Mutations in an antibody Fv against ribosomal protein L29

The target was 50S ribosomal protein L29 from Candidatus Blackburnbacteria: MQELQKLSKEEKIKDLLQKREDTIAKIKELYKNFRGVSHENSSAEIKQVRIKVLEGFVDSLNKELISLGYTFKGRR

The starting Fv was: VH: QVQLVQSGAEVQKPGASVKVSCKASGYFVGVLFMNWVRQATGQGLEWMGWMVLHGPYIGYAQKFQGRVTLTRNTSISTAYMELTSLRSEDTAVYYCATDDFEVDTDAIVFSYWGQGTLVTVSS VL: DIQLTQSPSSLSASVGDSVTITCRASQGISNEVAWYQQRPGKVPEVLIYANDKLYSGVPSRFSGSGSGTDFTLTISSLQPEDVATYYCQKYKSLTVTFGQGTRLEIK

Predicted starting complex, target first:
């Protein structure tokens, strides 16, 4: 029971780290492609909302990882 | 791959309220734009609003402002649409739908749809 | 508040024909247009987004074009499975409007 719980906790941390990595990669992609939408206010507005959502999600993932005992080494 | 599963059919009287649920599963569902769209029998599609499950981001169609409320329970990845002061013309199939994170980031399109929830408003 | 008006409301065409459905916006919407197919009894499915980009897995006989207020969906070499109602959609300013739909019958 305790060993199964430990494995489940480790699997959860691994899953959260994968989500975090994927989310950060998507944020970088959005910033890289931002200049391709030069004159389209609506496209820029959509992208800005998406970035805000993803940045908030990274913050939530960081908090959840810390609550599970994960220690960040270096930034990101 | 996103899956959206909605609550079952509802029958309501005029003046009542209805609350439809949409449970989302799949990678990244918490950061997608969850939209609500209805379709009366033999009629076109009518957008009602959107929200993001993970965050305070919500938008409503002007026609439904004041009658529709979108809420969520993030721990179970479920969105809710509540429509109040029901009338017979609110009889429709109500869909939840999300965009796809892998599609062009400059677009909001409805890539995944729930199965629909028939809401019937009758005297 | 942007209105979308589709033309025609319905049409009938033969297998192998090419058809065009138009969508007119009450004000300019640049490339924030998508097109959907709804087969009888089914949920809508996206065909085209960003005006002219083909959604993954959609046959290349579907294409979108247009600018400003006038947009078109073209279906070349119609197939029997293309019997459906087609909707245009705009997503400008994080709000969504659908056109009223165009019913396509094949005969």
């Amino acid at each position: 029971m305790q060993e199964l719980q430990k494995l489940s906790k480790e699997e959860k941390i691994k899953d959260l780290l994968q989500k975090r990595e994927d989310t950060i990669a998507k944020i970088k992609e959005l910033y890289k492609n931002f200049r391709g939408v030069s004159h389209e206010n609506s496209s820029a507005e959509i992208k800005q909302v998406r970035i805000k959502v993803l940045e908030g999600f990274v913050d939530s993932l960081n908090k959840e990882l810390i609550s599970l005992g994960y220690t960040f080494k270096g930034r990101r | 791959q996103v899956q959206l599963v909605q609550s079952g059919a509802e029958v309501q009287k005029p003046g009542a309220s209805v609350k439809v649920s949409c449970k989302a599963s799949g990678y990244f569902v918490g950061v997608l734009f969850m939209n609500w769209v209805r379709q009366a029998t033999g009629q076109g599609l009518e957008w009602m609003g959107w929200m993001v499950l993970h965050g305070p981001y919500i938008g409503y169609a002007q026609k439904f402002q004041g009658r529709v409320t979108l809420t969520r329970n993030t721990s179970i990845s479920t969105a809710y649409m509540e429509l109040t002061s029901l009338r017979s013309e609110d009889t429709a199939v109500y869909y939840c739908a999300t965009d796809d994170f892998e599609v062009d980031t400059d677009a909001i399109v409805f890539s995944y749809w729930g199965q629909g929830t028939l809401v019937t408003v009758s005297s | 508040d942007i209105q979308l008006t589709q033309s025609p409301s319905s049409l009938s065409a033969s297998v192998g024909d090419s058809v065009t459905i138009t969508c007119r916006a009450s004000q300019g919407i640049s490339n924030e247009v998508a097109w959907y197919q709804q087969r009888p009894g089914k949920v809508p499915e996206v065909l085209i987004y960003a005006n002219d980009k083909l959604y993954s897995g959609v046959p290349s006989r579907f294409s979108g074009s247009g600018s400003g207020t006038d947009f078109t969906l073209t279906i070349s070499s119609l197939q029997p499975e293309d019997v459906a109602t087609y909707y245009c959609q705009k997503y400008k300013s994080l709000t969504v409007t659908f056109g009223q739909g165009t019913r396509l019958e094949i005969k």

The site was a helical surface, with hydrophobic Ile46, Val49, Val53, Leu54 and Phe57 lying among charged residues such as Asp22, Lys26, Lys47 and Arg50. The VH loops covered most of it, while VL reached Ser42, Glu45 and Ile46. Binder residues are marked VH or VL and numbered sequentially along each chain, not by an antibody scheme; unmarked residues are the target's.

All structures, and all gains or losses in binding, were computed rather than measured. Each design was built on and compared with the baseline, the best design up to that point.

Design 1. VH p.Phe28Asn/VH p.Phe101Leu/VL p.Lys92Tyr was predicted to bind worse. In CDR-H1, VH Phe28 had rested against Asp22, Thr23 and Phe57. The small, polar asparagine held none of them, and neighboring VH Tyr27 lost Asp22. In CDR-H3, VH Leu101 traded Lys26 and Leu54 for Arg50, while VL Tyr92 only grazed the target. Lost aromatic packing was a plausible cause.

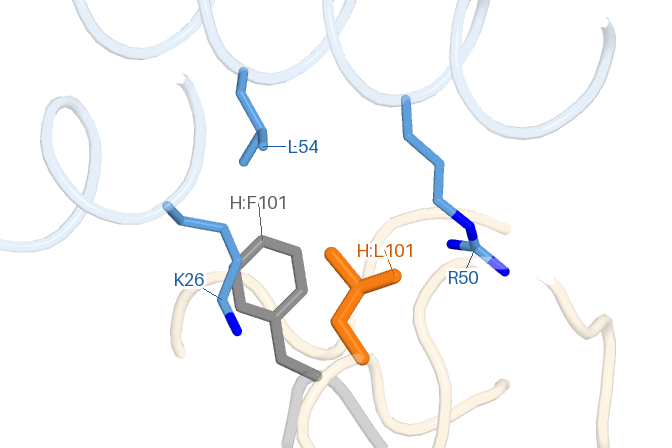
VH p.Phe101Leu, with the old side chain gray, the new one orange, and target residues Lys26, Arg50 and Leu54 blue. These views use one predicted model apiece and draw its polar contacts as dashes; the description keeps to bonds found in a majority of the models.

Design 2. VH p.Tyr57Trp/VH p.Thr105Leu/VL p.Glu32Thr left predicted binding about the same. The larger VH Trp57 in CDR-H2 reached Lys52 as well as Val53, and VH Leu105 extended its packing from Leu30 to Glu29 and Arg50. VL Thr32 removed a like-charge pairing with Glu40 but gave up a hydrogen bond to Ser42. Gains and losses may have cancelled.

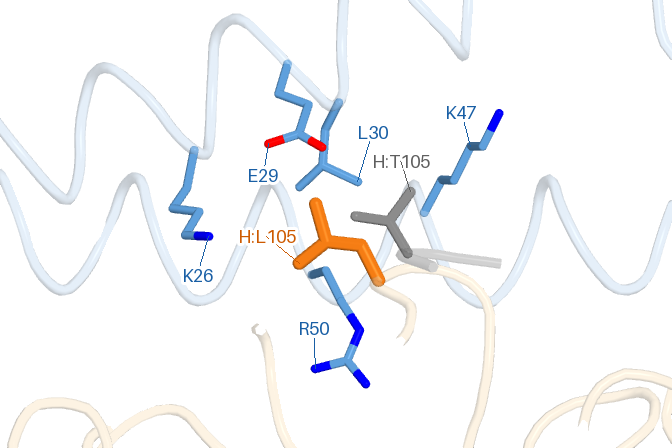
VH p.Thr105Leu near Glu29, Leu30 and Arg50.

Design 3. The calculation favored VH p.Asp99Glu/VH p.Thr105Leu/VL p.Tyr91His, which became the baseline. The longer VH Glu99 kept the salt bridge to Arg50. VH Leu105 added packing against Glu29 while retaining Leu30 and its backbone hydrogen bond to Arg50. VL His91, like the tyrosine, only brushed Ile46. Leucine plausibly suited this partly nonpolar patch, but it had also been in design 2 and could not take sole credit.

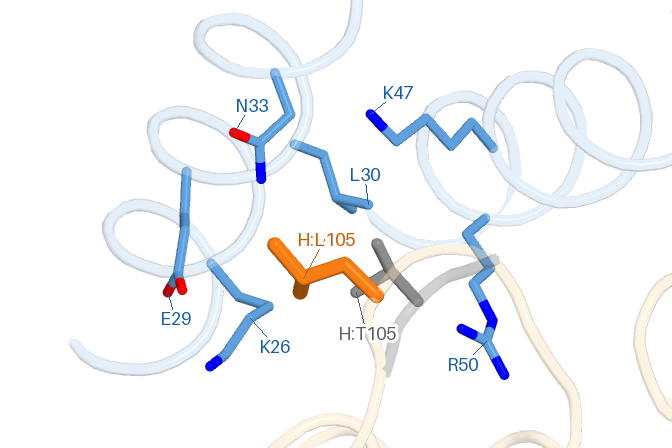
VH p.Thr105Leu among Lys26, Glu29, Leu30 and Arg50.

Design 4. VH p.Phe33Tyr/VH p.Val52Phe/VH p.Asp106Thr was predicted to bind far worse, and no reliable complex emerged. VH Phe33 and VH Val52 had both lain against Val53, so enlarging them together may have crowded the center. Threonine also removed the charge of VH Asp106, which had hydrogen-bonded to Ser43 beside Lys47.

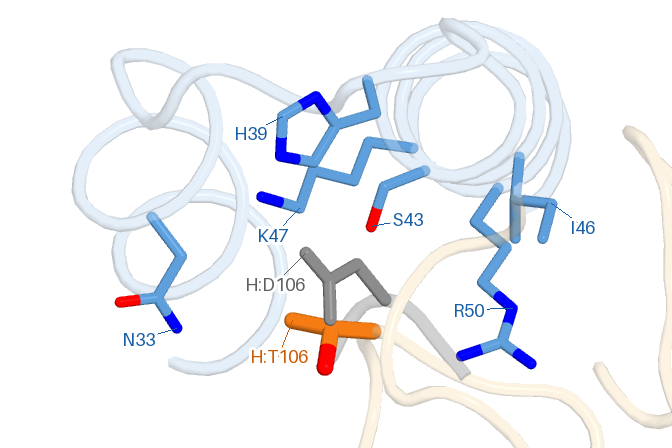
VH p.Asp106Thr near Ser43 and Lys47.

Design 5. VH p.Val29Gly/VH p.Tyr57Phe was strongly disfavored by the calculation. VH Val29 had nestled against Thr23, Lys26 and Leu54, whereas glycine merely skimmed Phe57. VH Phe57 kept Lys52 and Val53 but lost Val49. Removing the valine side chain, and perhaps loosening CDR-H1, seemed the likelier cause.

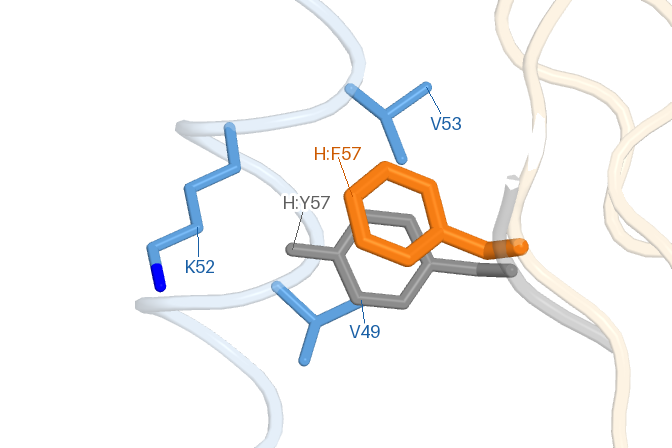
VH p.Tyr57Phe near Val49, Lys52 and Val53.

Design 6. For VH p.Leu32Asp/VH p.Phe33Ile/VH p.Leu105Phe, predicted binding was far worse, with no dependable placement on the target. The mutations put a charge where VH Leu32 had met Phe57, removed the VH Phe33 ring from Arg50 and Val53, and added bulk where VH Leu105 had met Glu29 and Leu30. Any of these could have been responsible.

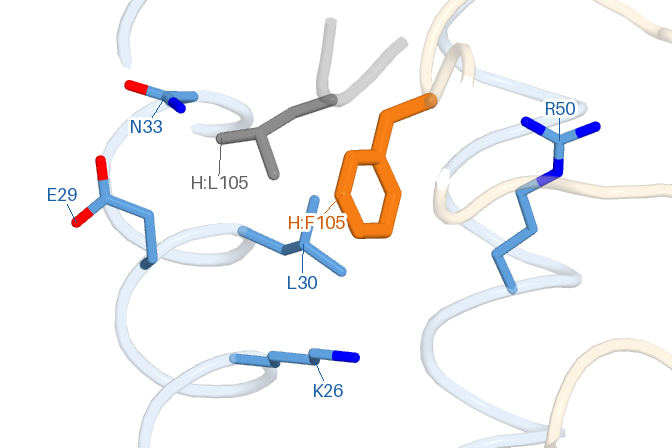
VH p.Leu105Phe near Glu29, Leu30 and Arg50.

Design 7. VH p.Leu105Asp/VH p.Asp106Leu/VL p.Lys92Thr was neither favored nor disfavored, and the baseline stayed. VH Asp105 gained a salt bridge to Lys26 but sat near the like charge of Glu29, a likely trade-off. VH Leu106 lay against His39, Ser43 and Lys47, bonding to Ser43 through the backbone. VL Thr92 remained peripheral.

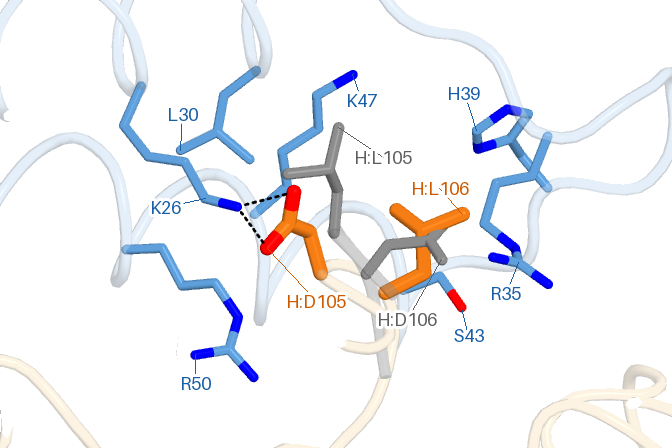
VH p.Leu105Asp/VH p.Asp106Leu with Lys26, Leu30, His39, Ser43 and Lys47.

Design 8. VH p.Leu32Ser/VH p.Tyr57Glu/VH p.Asp104Pro was predicted to bind about as well as the baseline. VH Ser32 let go of Phe57, VH Glu57 kept Val49 and Val53 but not Lys52, and VH Pro104 lost a backbone hydrogen bond to Arg50. New contacts from VH Phe101 to Lys26 and VH Ile108 to Ile46 may have compensated.

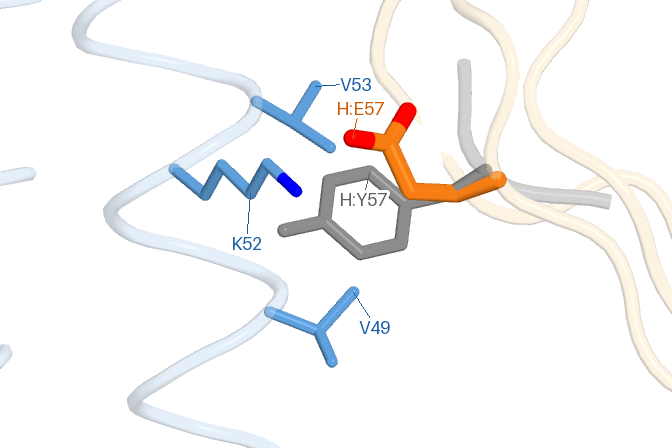
VH p.Tyr57Glu near Val49, Lys52 and Val53.

Design 9. The calculation disfavored VH p.Tyr57Gln/VH p.Phe101Tyr. VH Gln57 retained only Val53, losing Val49 and Lys52, and VH Tyr101 kept Lys26 but left Arg50. Thinner packing at both positions may have mattered, although glutamate in design 8 had shown that VH position 57 did not require a ring.

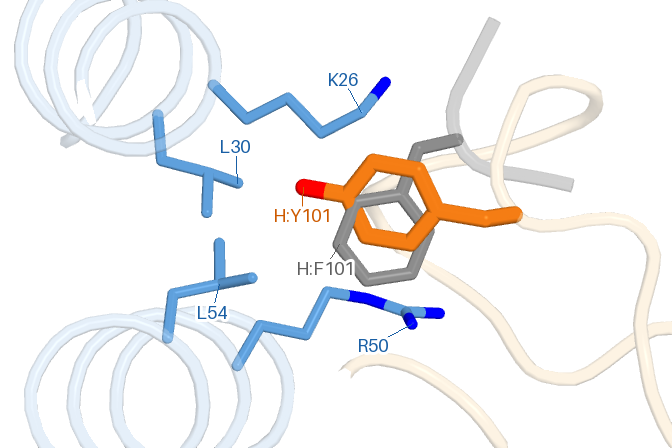
VH p.Phe101Tyr near Lys26 and Arg50.

Design 10. VH p.Leu105His/VH p.Ala107Gln was predicted to bind worse. Both CDR-H3 positions kept their backbone hydrogen bonds to Arg50, and VH His105 still met Glu29 and Leu30. Elsewhere, VL Leu94 left Glu45 while other contacts formed. The contacts offered no clear explanation.

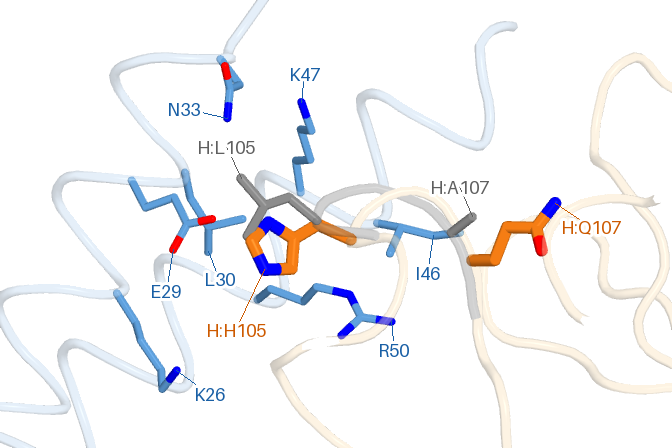
VH p.Leu105His/VH p.Ala107Gln near Glu29, Leu30, Ile46 and Arg50.

Design 11. VH p.Val29Ile/VH p.Asp106Pro was disfavored by the calculation. VH Ile29 met Lys19 instead of the valine's Thr23, Lys26 and Leu54, suggesting, with design 5, a recess sized for valine. VH Pro106, which has no backbone NH or polar side chain, lost the Ser43 hydrogen bond and the packing against Lys47.

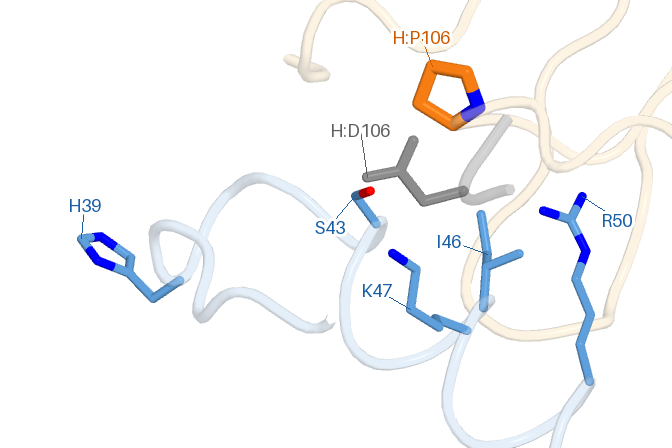
VH p.Asp106Pro near Ser43, Ile46 and Lys47.

Design 12. VH p.Phe101Leu/VL p.Lys92Asn/VL p.Ser93Gly was predicted to bind better and became the baseline. VH Leu101 kept Lys26 but not Arg50, and both CDR-L3 positions touched the target only lightly, as before. The gain may have been indirect: VH Tyr27 regained packing on Asp22, VH Ile108 regained Ile46, and the VH Asp106 backbone bonded to Ser43. The leucine's presence here suggested that it alone had not spoiled design 1.

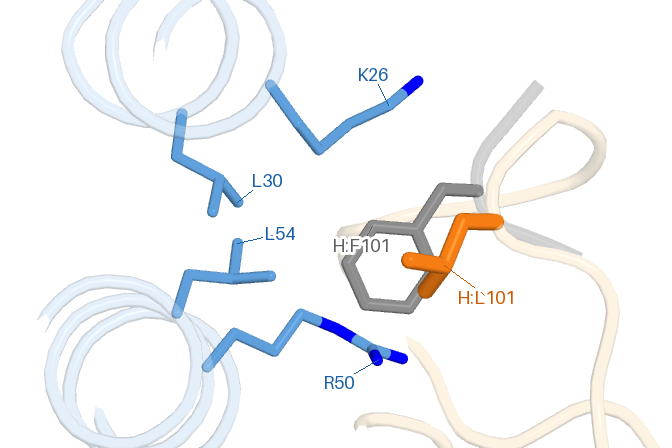
VH p.Phe101Leu near Lys26, Arg50 and Leu54.

Design 13. VH p.Gly30Leu/VH p.Ala107Tyr was favored by the calculation and carried forward as the baseline. VH Gly30 had made no lasting contact, whereas leucine set a hydrophobic side chain against Phe57, a plausible source of the gain. VH Tyr107 lost the backbone hydrogen bond to Arg50 and only brushed it and Ile46. The VL Gly93 backbone gained a bond to Ser42.

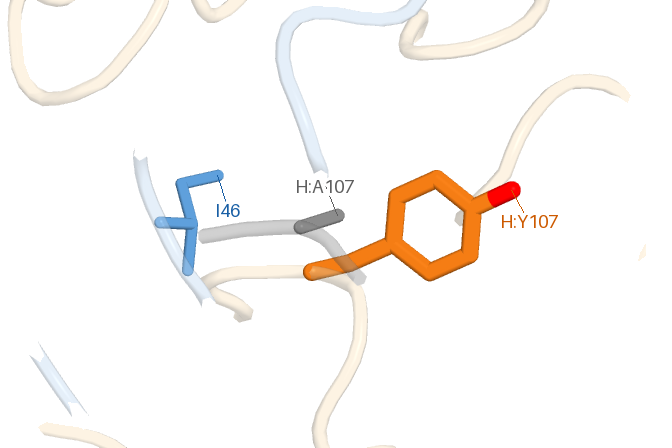
VH p.Ala107Tyr beside Ile46.

Design 14. With VH p.Tyr27Phe/VH p.Leu105Glu/VH p.Ile108Met, predicted binding was worse. Lacking the hydroxyl, VH Phe27 lost the hydrogen bond to Asp22. VH Met108 slackened on Ile46, and VH Leu30 left Phe57. VH Glu105 gained a salt bridge to Lys26 and a hydrogen bond to Asn33, but these apparently did not offset the losses and the nearby charge of Glu29.

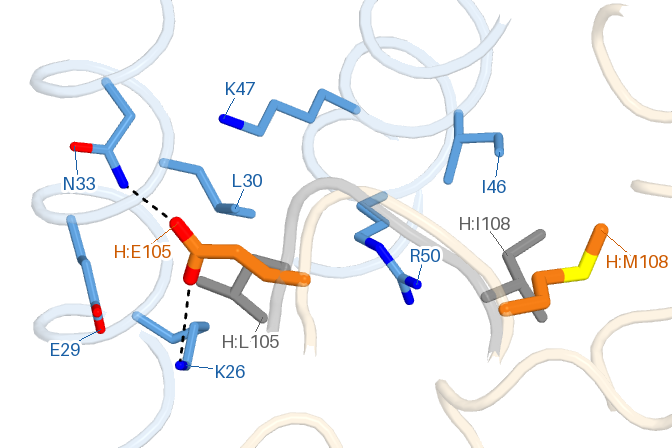
VH p.Leu105Glu/VH p.Ile108Met with Lys26, Glu29, Asn33 and Ile46.

Design 15. The calculation disfavored VH p.Phe28Ala/VH p.Tyr57Phe/VH p.Leu101Phe. VH Ala28 lost Asp22 and Thr23, echoing design 1, while VH Phe57 kept the tyrosine's contacts. VH Phe101 packed and backbone-bonded to Lys26, but VH Glu102 lost its salt bridge to that lysine and VH Leu105 left Glu29 and Leu30. Both loops seemed to have loosened.

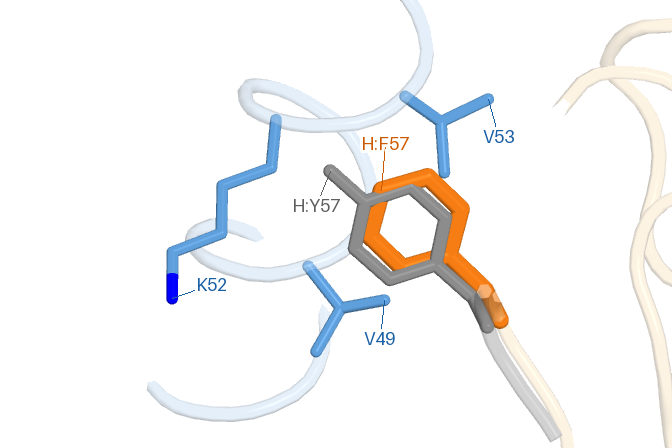
VH p.Tyr57Phe near Val49, Lys52 and Val53.

Design 16. VH p.Val52Leu/VH p.Tyr107Asp was predicted to bind worse. VH Leu52 still met Val53, and VH Asp107 recovered the backbone hydrogen bond to Arg50, but VL Leu94 lost Val49. A charge beside hydrophobic Ile46, or extra bulk against Val53, might have been costly; the contacts did not settle it.

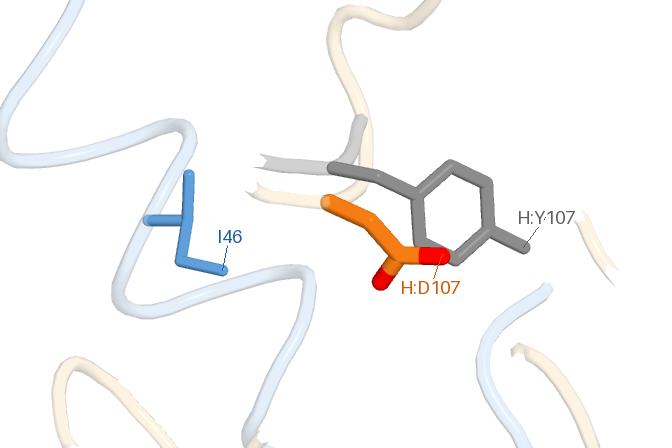
VH p.Tyr107Asp beside Ile46.

Design 17. VH p.Tyr57His/VH p.Glu99Ser/VL p.Leu94Tyr was strongly disfavored by the calculation. VH His57 exchanged Lys52 for Val49, and VL Tyr94 added Glu45 to the leucine's Ile46 and Val49. Short, neutral VH Ser99 lost the salt bridge to Arg50, the most likely cause.

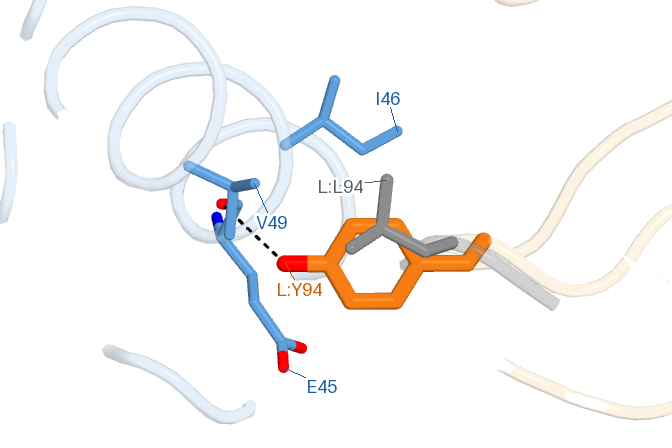
VL p.Leu94Tyr with Glu45, Ile46 and Val49.

The best overall was design 13, which combined the mutations of designs 3, 12 and 13. Its interface was modelled with confidence, and it was predicted to bind far better than the starting Fv: VH: QVQLVQSGAEVQKPGASVKVSCKASGYFVLVLFMNWVRQATGQGLEWMGWMVLHGPYIGYAQKFQGRVTLTRNTSISTAYMELTSLRSEDTAVYYCATEDLEVDLDYIVFSYWGQGTLVTVSS VL: DIQLTQSPSSLSASVGDSVTITCRASQGISNEVAWYQQRPGKVPEVLIYANDKLYSGVPSRFSGSGSGTDFTLTISSLQPEDVATYYCQKHNGLTVTFGQGTRLEIK

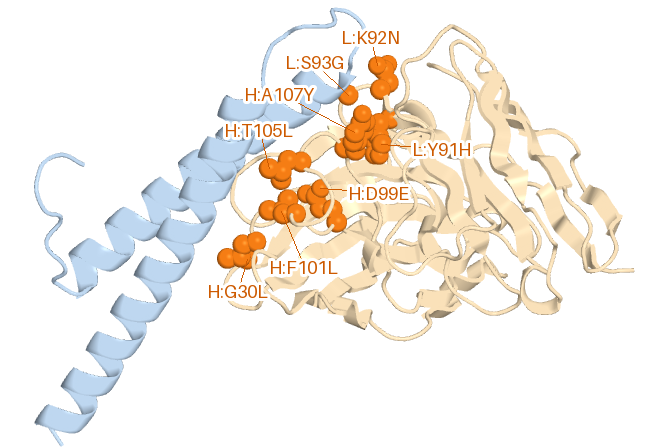
The final complex, with the target pale blue, the binder pale orange, and side chains that differ from the start as orange spheres.

The predictions favored hydrophobic cover along the target helix, although no mutation was tested alone. VH Leu30, VH Val31, VH Phe33 and VH Val52 covered the strip from Val49 to Phe57, with VH His54 hydrogen-bonding to Ser60. VH Ile108 and VL Leu94 held Ile46, and VH Leu105 covered Glu29 and Leu30. Around this core, they favored an acid at VH 99 for Arg50, VH Glu102 for Lys26, and the aromatic VH Tyr27 and VH Phe28 at Asp22 and Thr23. VH Asp106 paired with Lys47, though a design with leucine there held level, as did designs with tryptophan or glutamate at VH 57.

The changes to avoid, on these predictions, were shrinking VH Phe28, replacing VH Val29 or VH Phe33, enlarging VH Val52, and neutralizing VH 99. An acid at VH 105 brought no net gain, probably because reaching Lys26 also meant approaching Glu29.